# An antibody Fv against a Bacillota carrier protein

Let's begin with a phenylalanine. It sits on a helix of our target, a carrier domain-containing protein from Bacillota, and its aromatic ring stands out among neighbouring serines, isoleucines and a valine.

Here is the target: MEELLEILQGMHPEIDFESCETLIDDDILDSFDIVSLISDISDAYDITIPADCITPENFNSASSLYALVERLQNGE

And here is the starting Fv: VH: EVKLVESGGGLVQPGGSLTLSCATSGFTFSTAWMYWVRQTPEKRLEWVAYIYPDDLYIYYSDAVKGRFTISRDNAKNTLFLQMSRLKSEDTAVYYCARQWRPDSIYWGQGTSVTVSS VL: DVVMTQTPLSLPVSLGDQASISCRSSQSVKDPLGSTNLHWYLQKPGQSPKLLIYKISNRASGVPDRFSGSGSGTDFTLKISRVEAEDLGVYFCSQDMFLDLGTFGGGTKLEIK

Predicted starting complex, target first:
């Protein structure tokens, strides 16, 4: 979780990622940010994120995104 | 300065193969969104294929799926389009394009491909 | 496939006139993240296409404010408030779906009477 927050804060240091639940819905992260984030997460957690997992449900918050990372680490 | 130089076009018979190259400079290639776009003799524009940074995702138009392969060589800053089982409908000027931000897309000058008996 | 239909196909104008170009999509062009990626390109004679308007209404760098884009749903419009000679060429609308391939409209040729 701390590693994910470091990645997010490196992209947008002005955003409180622990409290924001509208990263997609409020256009805080655009499609270019999302792809950069996926690359960094895939490297940091040694996972592959399927394209159909790229949804507002998964990407609107750091917590939902971390839950996705954990599911993918477990082969789900 | 961003530069995109396409090469490898030419005249080929139906059923043949051809590989296009796009030599790039002036930007960080491995993190660029890279595209192939074609313009038909009727001047219509068609997205052909694109490849996301670090090859994370790759997409093809239905017209070329299974026949064309997009790839990149980050060590040489070069984008490729391998074309096989070419049809007359593939006749077009093929452009390489690079996008960095929503407001920033650069197109090369194009290379011509003619598929004719 | 999303079909982009542009009207008119040819638009003759006098310099200083207002021009209006329509683009209609066969279905919603919102991507999976809720963004509407409707763009406008201009291809001047002998050149490759260049981005004019991105995401409905945002002007690309160096594009004069006489160009404006608008629309919602499936109906989009490009307007030029006072046409200048440098505006000649073919205008294309385009949609792209994030994580899917996009399509172009058929083009609108802007020409001076």
């Amino acid at each position: 979780m701390e590693e994910l927050l470091e990645i997010l804060q490196g992209m947008h240091p002005e955003i409180d990622f622990e409290s924001c639940e509208t990263l997609i819905d409020d256009d805080i992260l655009d499609s270019f940010d999302i792809v950069s984030l996926i690359s960094d997460i895939s490297d940091a957690y040694d996972i592959t994120i399927p394209a159909d997992c790229i949804t507002p449900e998964n990407f609107n918050s750091a917590s939902s995104l971390y839950a996705l990372v954990e599911r993918l680490q477990n082969g789900e | 300065e961003v530069k995109l130089v396409e090469s490898g076009g030419g005249l080929v018979q139906p059923g043949g193969s051809l590989t296009l190259s796009c030599a790039t400079s002036g930007f960080t290639f491995s993190t660029a969104w890279m595209y192939w776009v074609r313009q038909t003799p009727e001047k219509r524009l068609e997205w052909v294929a694109y490849i996301y940074p670090d090859d994370l995702y790759i997409y093809y138009s239905d017209a070329v799926k299974g026949r064309f392969t997009i790839s990149r060589d980050n060590a040489k800053n070069t984008l490729f389009l391998q074309m096989s089982r070419l049809k007359s409908e593939d006749t077009a000027v093929y452009y390489c394009a690079r996008q960095w931000r929503p407001d920033s897309i650069y197109w090369g000058q194009g290379t011509s491909v003619t598929v004719s008996s | 496939d999303v079909v982009m239909t542009q009207t008119p196909l040819s638009l003759p104008v006098s310099l200083g006139d207002q021009a209006s170009i329509s683009c209609r999509s066969s279905q919603s062009v919102k991507d999976p993240l809720g963004s509407t990626n409707l763009h406008w390109y201009l291809q001047k004679p002998g050149q490759s296409p260049k981005l004019l308007i991105y995401k409905i209404s945002n002007r690309a760098s160096g594009v004069p404010d006489r160009f404006s884009g608008s629309g919602s749903g499936t109906d989009f419009t490009l307007k030029i408030s006072r046409v200048e000679a440098e505006d000649l060429g073919v205008y294309f609308c385009s949609q792209d779906m994030f994580l899917d391939l996009g399509t172009f409209g058929g083009g609108t040729k802007l020409e001076i009477k």

Whenever I describe a structure or an effect on binding, it is a computed prediction, never a measurement. H: and L: mark the binder's heavy and light chains, target residues have no prefix, and numbering is sequential along each chain.

At the outset, H:Q99 and H:P102 rest against that phenylalanine, F32, while H:W33 spans S31, F32 and V35. CDR-H2 follows the helix toward I38 and S39, and the light chain reaches from the helix to the loop residues I24 and I54. Each design is made from the best so far, which I call the incumbent, and compared with it.

## CDR-H3 and CDR-L1

With Q to K applied at position H:99, predicted binding to the target is reduced. The glutamine, in CDR-H3, lies against F32, whereas the lysine design cannot be placed reliably. A full charge may be unwelcome beside the ring. We keep the glutamine.

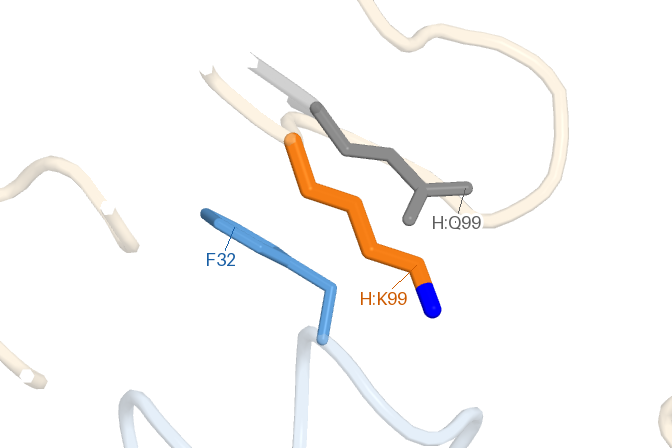
Q to K at position H:99 beside target F32, with the old side chain gray, the new one orange and the target's residues blue. Only one of the repeated predictions is pictured each time, with dashes for its possible hydrogen bonds; a bond that most other predictions lack is treated as absent in the text.

For P to V at position L:32, computed binding is higher, and this becomes the incumbent. Proline and valine both merely graze I54 and P56 from CDR-L1, and the neighbouring L:L33 loses its packing on I54 and T55. These contacts don't explain the gain, though removing proline might let the loop settle differently.

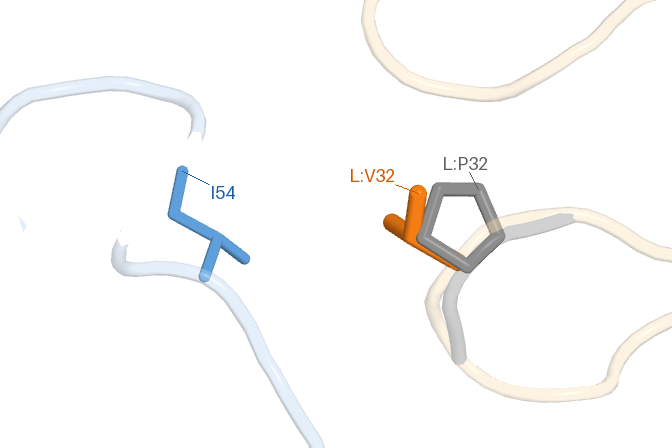
P to V at position L:32, with target I54.

The outcome of L to G at position L:33 is a large loss of predicted binding. In the incumbent, this leucine sits against I24 and S31; with glycine, no dependable pose emerges. Glycine removes the side chain and loosens the backbone, and either could be costly.

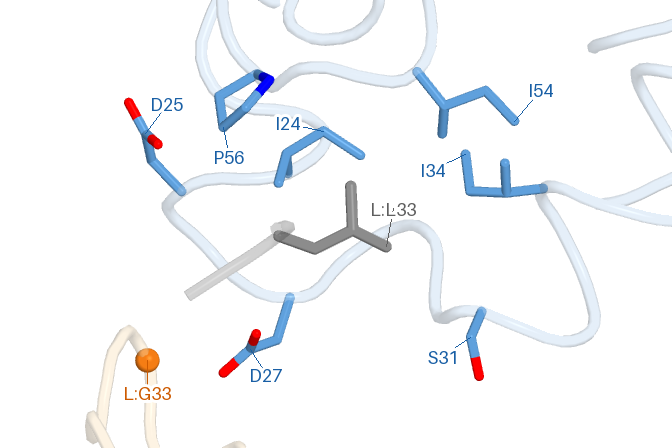
L to G at position L:33, laid onto the earlier design's pose, among target residues including I24, S31 and I54.

## Along the helix, from S39 to F32

A quick look at L to K at position H:56: it seems to hurt modelled binding badly. This CDR-H2 leucine covers I38 and S39, and the lysine design has no convincing pose. I suspect a long, charged side chain is a poor partner for the hydrocarbon of I38.

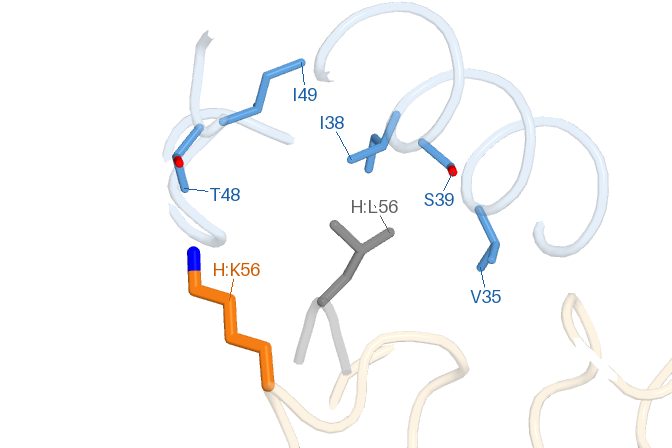
L to K at position H:56, with target residues including V35, I38 and S39.

Set Q to L at position H:99 against the incumbent, and predicted binding is far weaker. The glutamine's contact with F32 gives way to an uncertain pose. You might expect leucine to suit a phenylalanine, but since both lysine and leucine lose here, glutamine's shape or neutral, polar amide may matter.

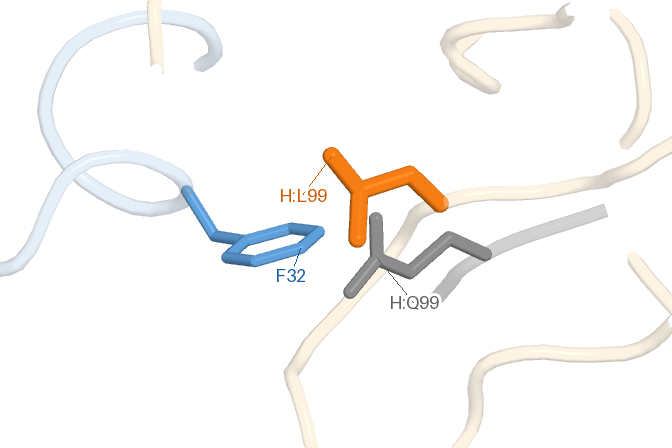
Q to L at position H:99, laid onto the earlier design's pose beside target F32.

With W to I applied at position H:100, binding is predicted to be enhanced, and we carry the isoleucine forward. Both side chains only brush F32, so the contacts offer no explanation. Perhaps a smaller residue is easier for CDR-H3 to accommodate.

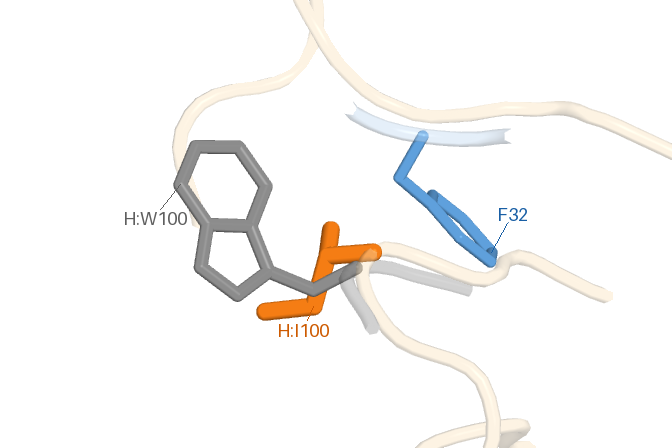
W to I at position H:100, with target F32.

## Around target I54 and I38

For L to F at position L:99, in CDR-L3, computed binding is much lower. Leucine packs against I54, and so does phenylalanine. The larger, flatter ring may fit less comfortably, although the contacts don't show why. Notice that keeping a contact is no guarantee of keeping its value.

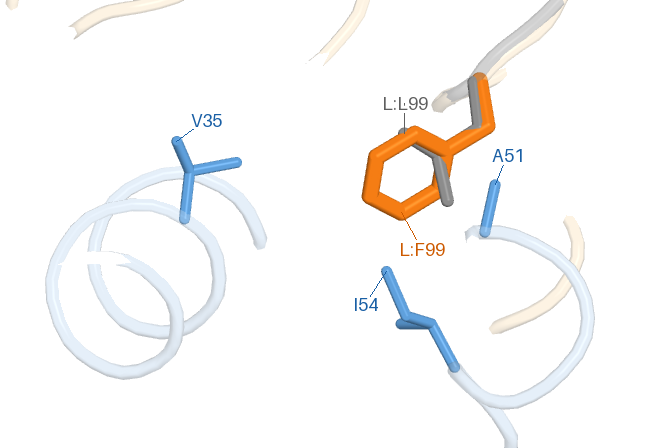
L to F at position L:99, with target V35, A51 and I54.

The predicted outcome of Y to H at position H:57 is a large loss of binding. Tyrosine does two jobs here: it lies against I38, A51 and I54, and it hydrogen-bonds to the backbone of I49. The histidine design finds no reliable pose. Its shorter, more polar side chain plausibly cannot provide the same coverage and reach.

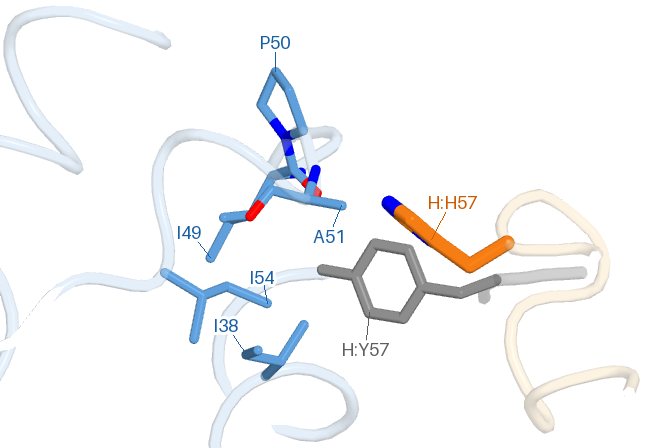
Y to H at position H:57, laid onto the earlier design's pose, with target I38, I49, P50, A51 and I54.

Now take L to I at position H:56 together with I to Y at position H:100: the pair seems to hurt predicted binding severely. Where leucine covers I38 and S39, isoleucine only skims I38, while position H:100 stays at the fringe of F32. The lost packing suggests that branching matters at H:56, but we cannot separate the two changes. Neither is kept.

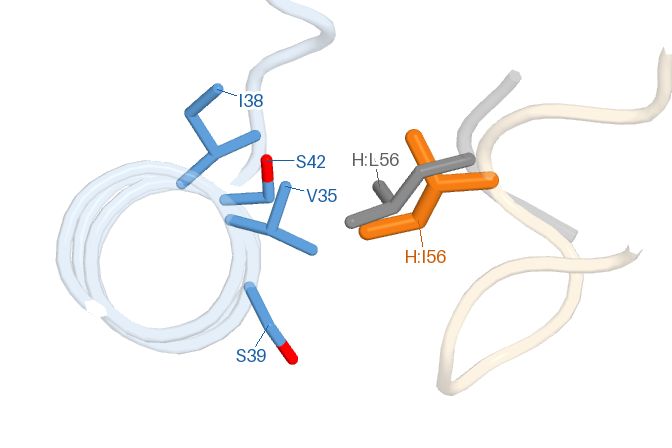
L to I at position H:56, with target V35, I38, S39 and S42.

## The light chain at target S31

Compared with the incumbent, I to V at position H:100 plus F to V at position L:98 gives far weaker modelled binding. The CDR-L3 phenylalanine bridges S31 and V35, but valine reaches only S31. H:V100 lightly touches F32 and S36.

Elsewhere, H:W33 and L:L33 both lose S31, L:L33 picks up I34 and I54, and H:D54 comes near the like charge of target D43. Lost packing and repulsion could both contribute, and neither change can be blamed alone.

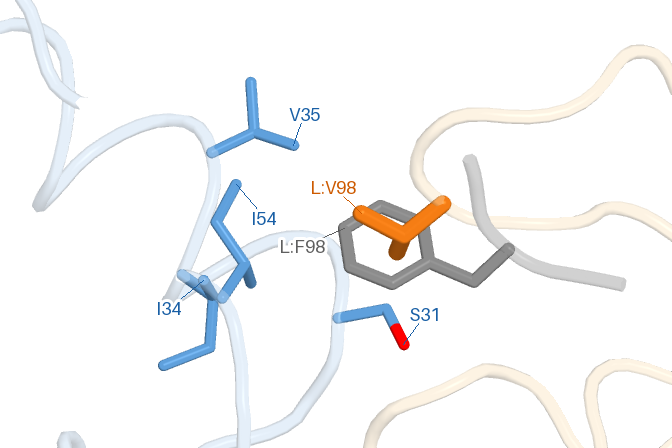
F to V at position L:98, with target S31, I34, V35 and I54.

With F to E applied at position L:98, expected binding is sharply reduced. The ring that meets S31 and V35 is gone, and the complex has no trustworthy pose. Burying a carboxylate beside V35 would presumably cost it its water and offer little in return.

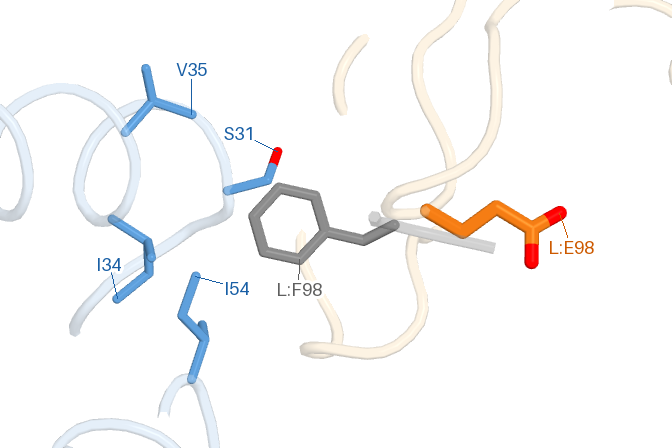
F to E at position L:98, with target S31, I34, V35 and I54.

For F to L at position L:98, predicted binding is much lower. Leucine holds S31 but misses V35. Meanwhile H:Y57 loses A51 and I54, L:L33 trades S31 for I34 and I54, and H:P102 gains D30. So one change disturbs contacts on both chains, and being hydrophobic is apparently not enough at this position.

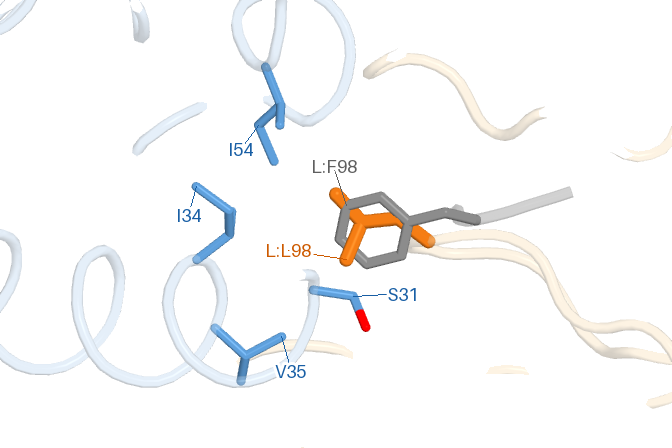
F to L at position L:98, with target S31, I34, V35 and I54.

The outcome of L to D at position L:33 is a steep loss of computed binding. We give up leucine's packing on I24 and S31, and the pose becomes uncertain. Aspartate adds a charge, but glycine loses here too, so the simplest inference is that the nonpolar side chain is missed.

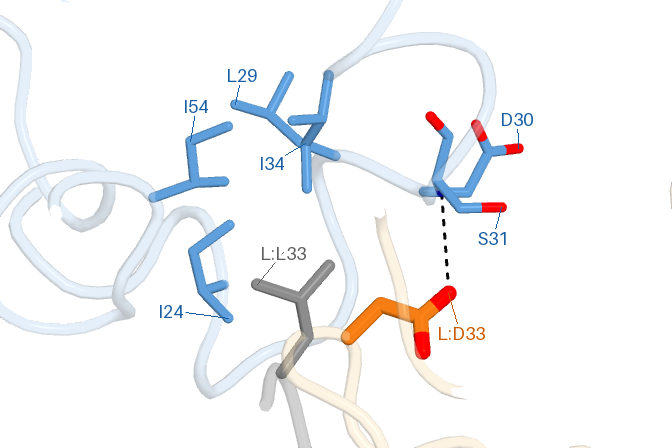
L to D at position L:33, with target residues including I24, D30 and S31.

A quick look at F to M at position L:98: it seems to hurt predicted binding greatly. The methionine design cannot be placed with confidence, so we have no new contacts to inspect. A flexible chain may be a poor substitute for a rigid ring lying across S31 and V35.

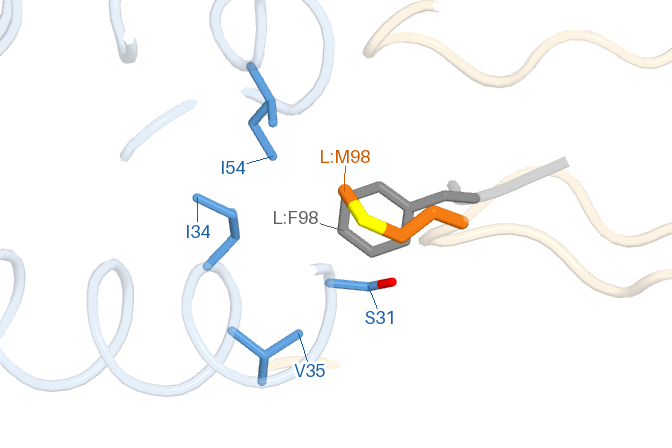
F to M at position L:98, with target S31, I34, V35 and I54.

## CDR-H2 and the surroundings of target V35

Against the incumbent, Y to K at position H:52 with L to D at position L:33 is predicted to bind far more weakly. Charges replace both the tyrosine on V35 and the leucine on I24 and S31, and no reliable pose results. The aspartate is already very damaging alone, so we learn little about the lysine.

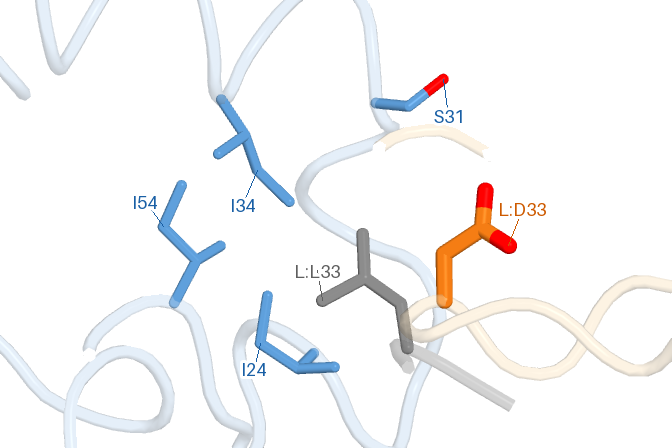
L to D at position L:33, with target I24, S31, I34 and I54.

With Y to L at position H:52 and S to D at position H:104 applied, modelled binding is enhanced, and both changes enter the incumbent. Leucine keeps the tyrosine's contact with V35, a natural pairing of aliphatic side chains. Position H:104, in CDR-H3, has no lasting contact with the target before or after. Elsewhere, L:L99 gains A51 while H:Y57 lets go of I38. It is tempting to credit the leucine, but the aspartate could act indirectly, and no design isolates either.

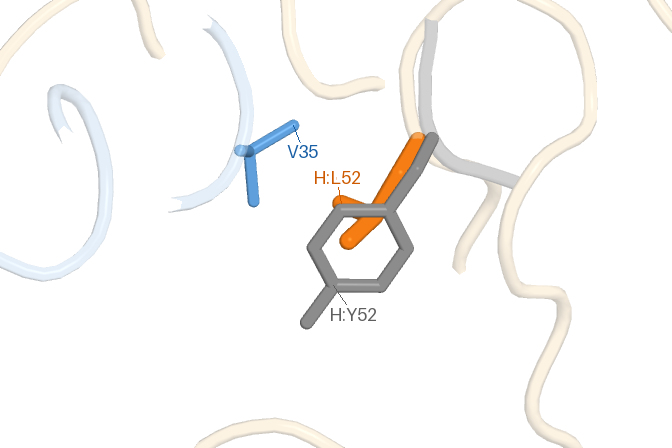
Y to L at position H:52, with target V35.

For Y to H at position H:59 with F to M at position L:98, predicted binding is lower. The tyrosine just brushes A51, and histidine makes no consistent contact. Methionine meets S31 and I34 instead of S31 and V35. H:P53 also loses V35, although H:Y57 regains I38. Thinner coverage of V35 would fit the other posed variants at L:98, but the histidine may share responsibility. The incumbent stays.

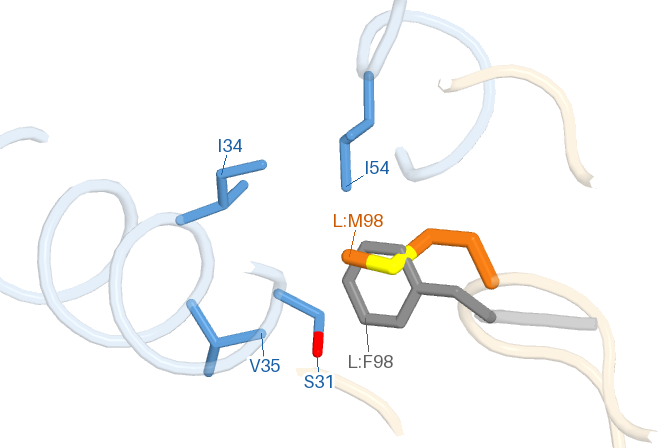
F to M at position L:98 in the paired design, with target S31, I34, V35 and I54.

The computed outcome of Y to S at position H:57 with R to G at position H:101 is a large loss of binding. Serine keeps neither the hydrogen bond to the I49 backbone nor the packing on A51 and I54. Its neighbours loosen as well: H:P53 leaves V35, H:D54 loses its hydrogen bond to S39, and H:L56 slips off S39.

Arginine and glycine at H:101 both only graze F32, and new contacts from L:L33 to T55 and L:F98 to I54 evidently don't compensate. The tyrosine may anchor CDR-H2, though a more flexible CDR-H3 could also contribute to the loss.

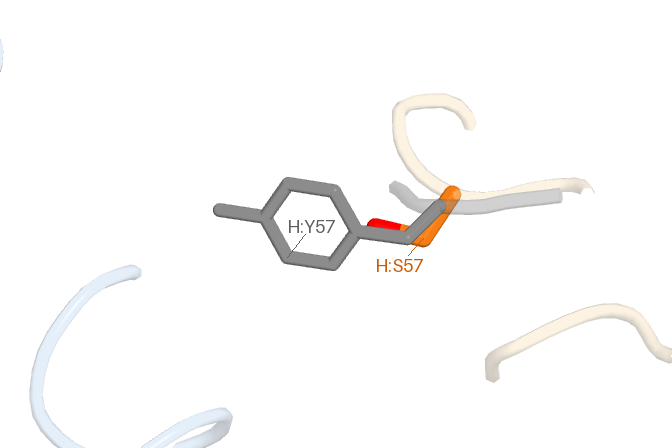
Y to S at position H:57, with the old binder laid onto the new pose and no target residue close enough to be drawn.

## The interface as a whole

The best design overall carries P to V at position L:32, W to I at position H:100, Y to L at position H:52 and S to D at position H:104. It is predicted to bind far better than the start, with moderate confidence in its modelled interface.

Here is its sequence: VH: EVKLVESGGGLVQPGGSLTLSCATSGFTFSTAWMYWVRQTPEKRLEWVAYILPDDLYIYYSDAVKGRFTISRDNAKNTLFLQMSRLKSEDTAVYYCARQIRPDDIYWGQGTSVTVSS VL: DVVMTQTPLSLPVSLGDQASISCRSSQSVKDVLGSTNLHWYLQKPGQSPKLLIYKISNRASGVPDRFSGSGSGTDFTLKISRVEAEDLGVYFCSQDMFLDLGTFGGGTKLEIK

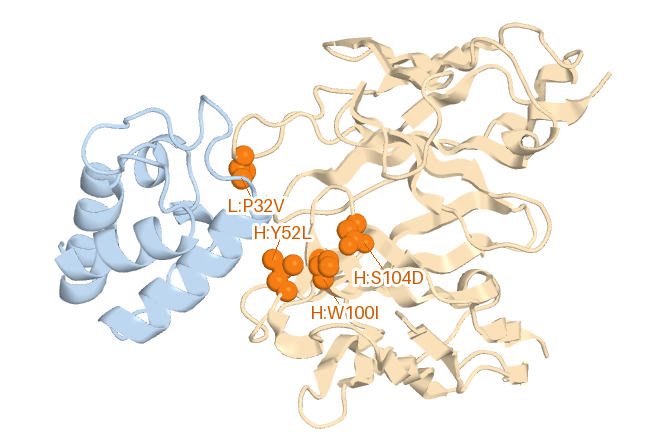
The whole final complex, with the target pale blue, the binder pale orange and the side chains that differ from the start as orange spheres.

So what does this target want? The predictions favor closely fitted, mostly nonpolar coverage of its helix. That means phenylalanine at L:98 across S31 and V35, leucine at H:56 on I38 and S39, and the neutral glutamine at H:99 beside F32. H:W33, H:P53 and H:P102 add packing, and H:D54 hydrogen-bonds to S39, although no design tests those positions.

Beside the helix, they favor tyrosine at H:57, which combines packing with a backbone hydrogen bond, and leucines at L:33 and L:99, facing I24 and I54 respectively. The room for predicted improvement lies mainly at the margins, with valine at L:32 and isoleucine at H:100, and in the pairing of leucine at H:52 with aspartate at H:104.

On this evidence, avoid putting charges at the packing positions, shrinking the aromatics at H:57 and L:98, or assuming that one hydrophobic residue can stand in for another. At the centre of this interface, the predictions favor a particular shape as well as the matching chemistry.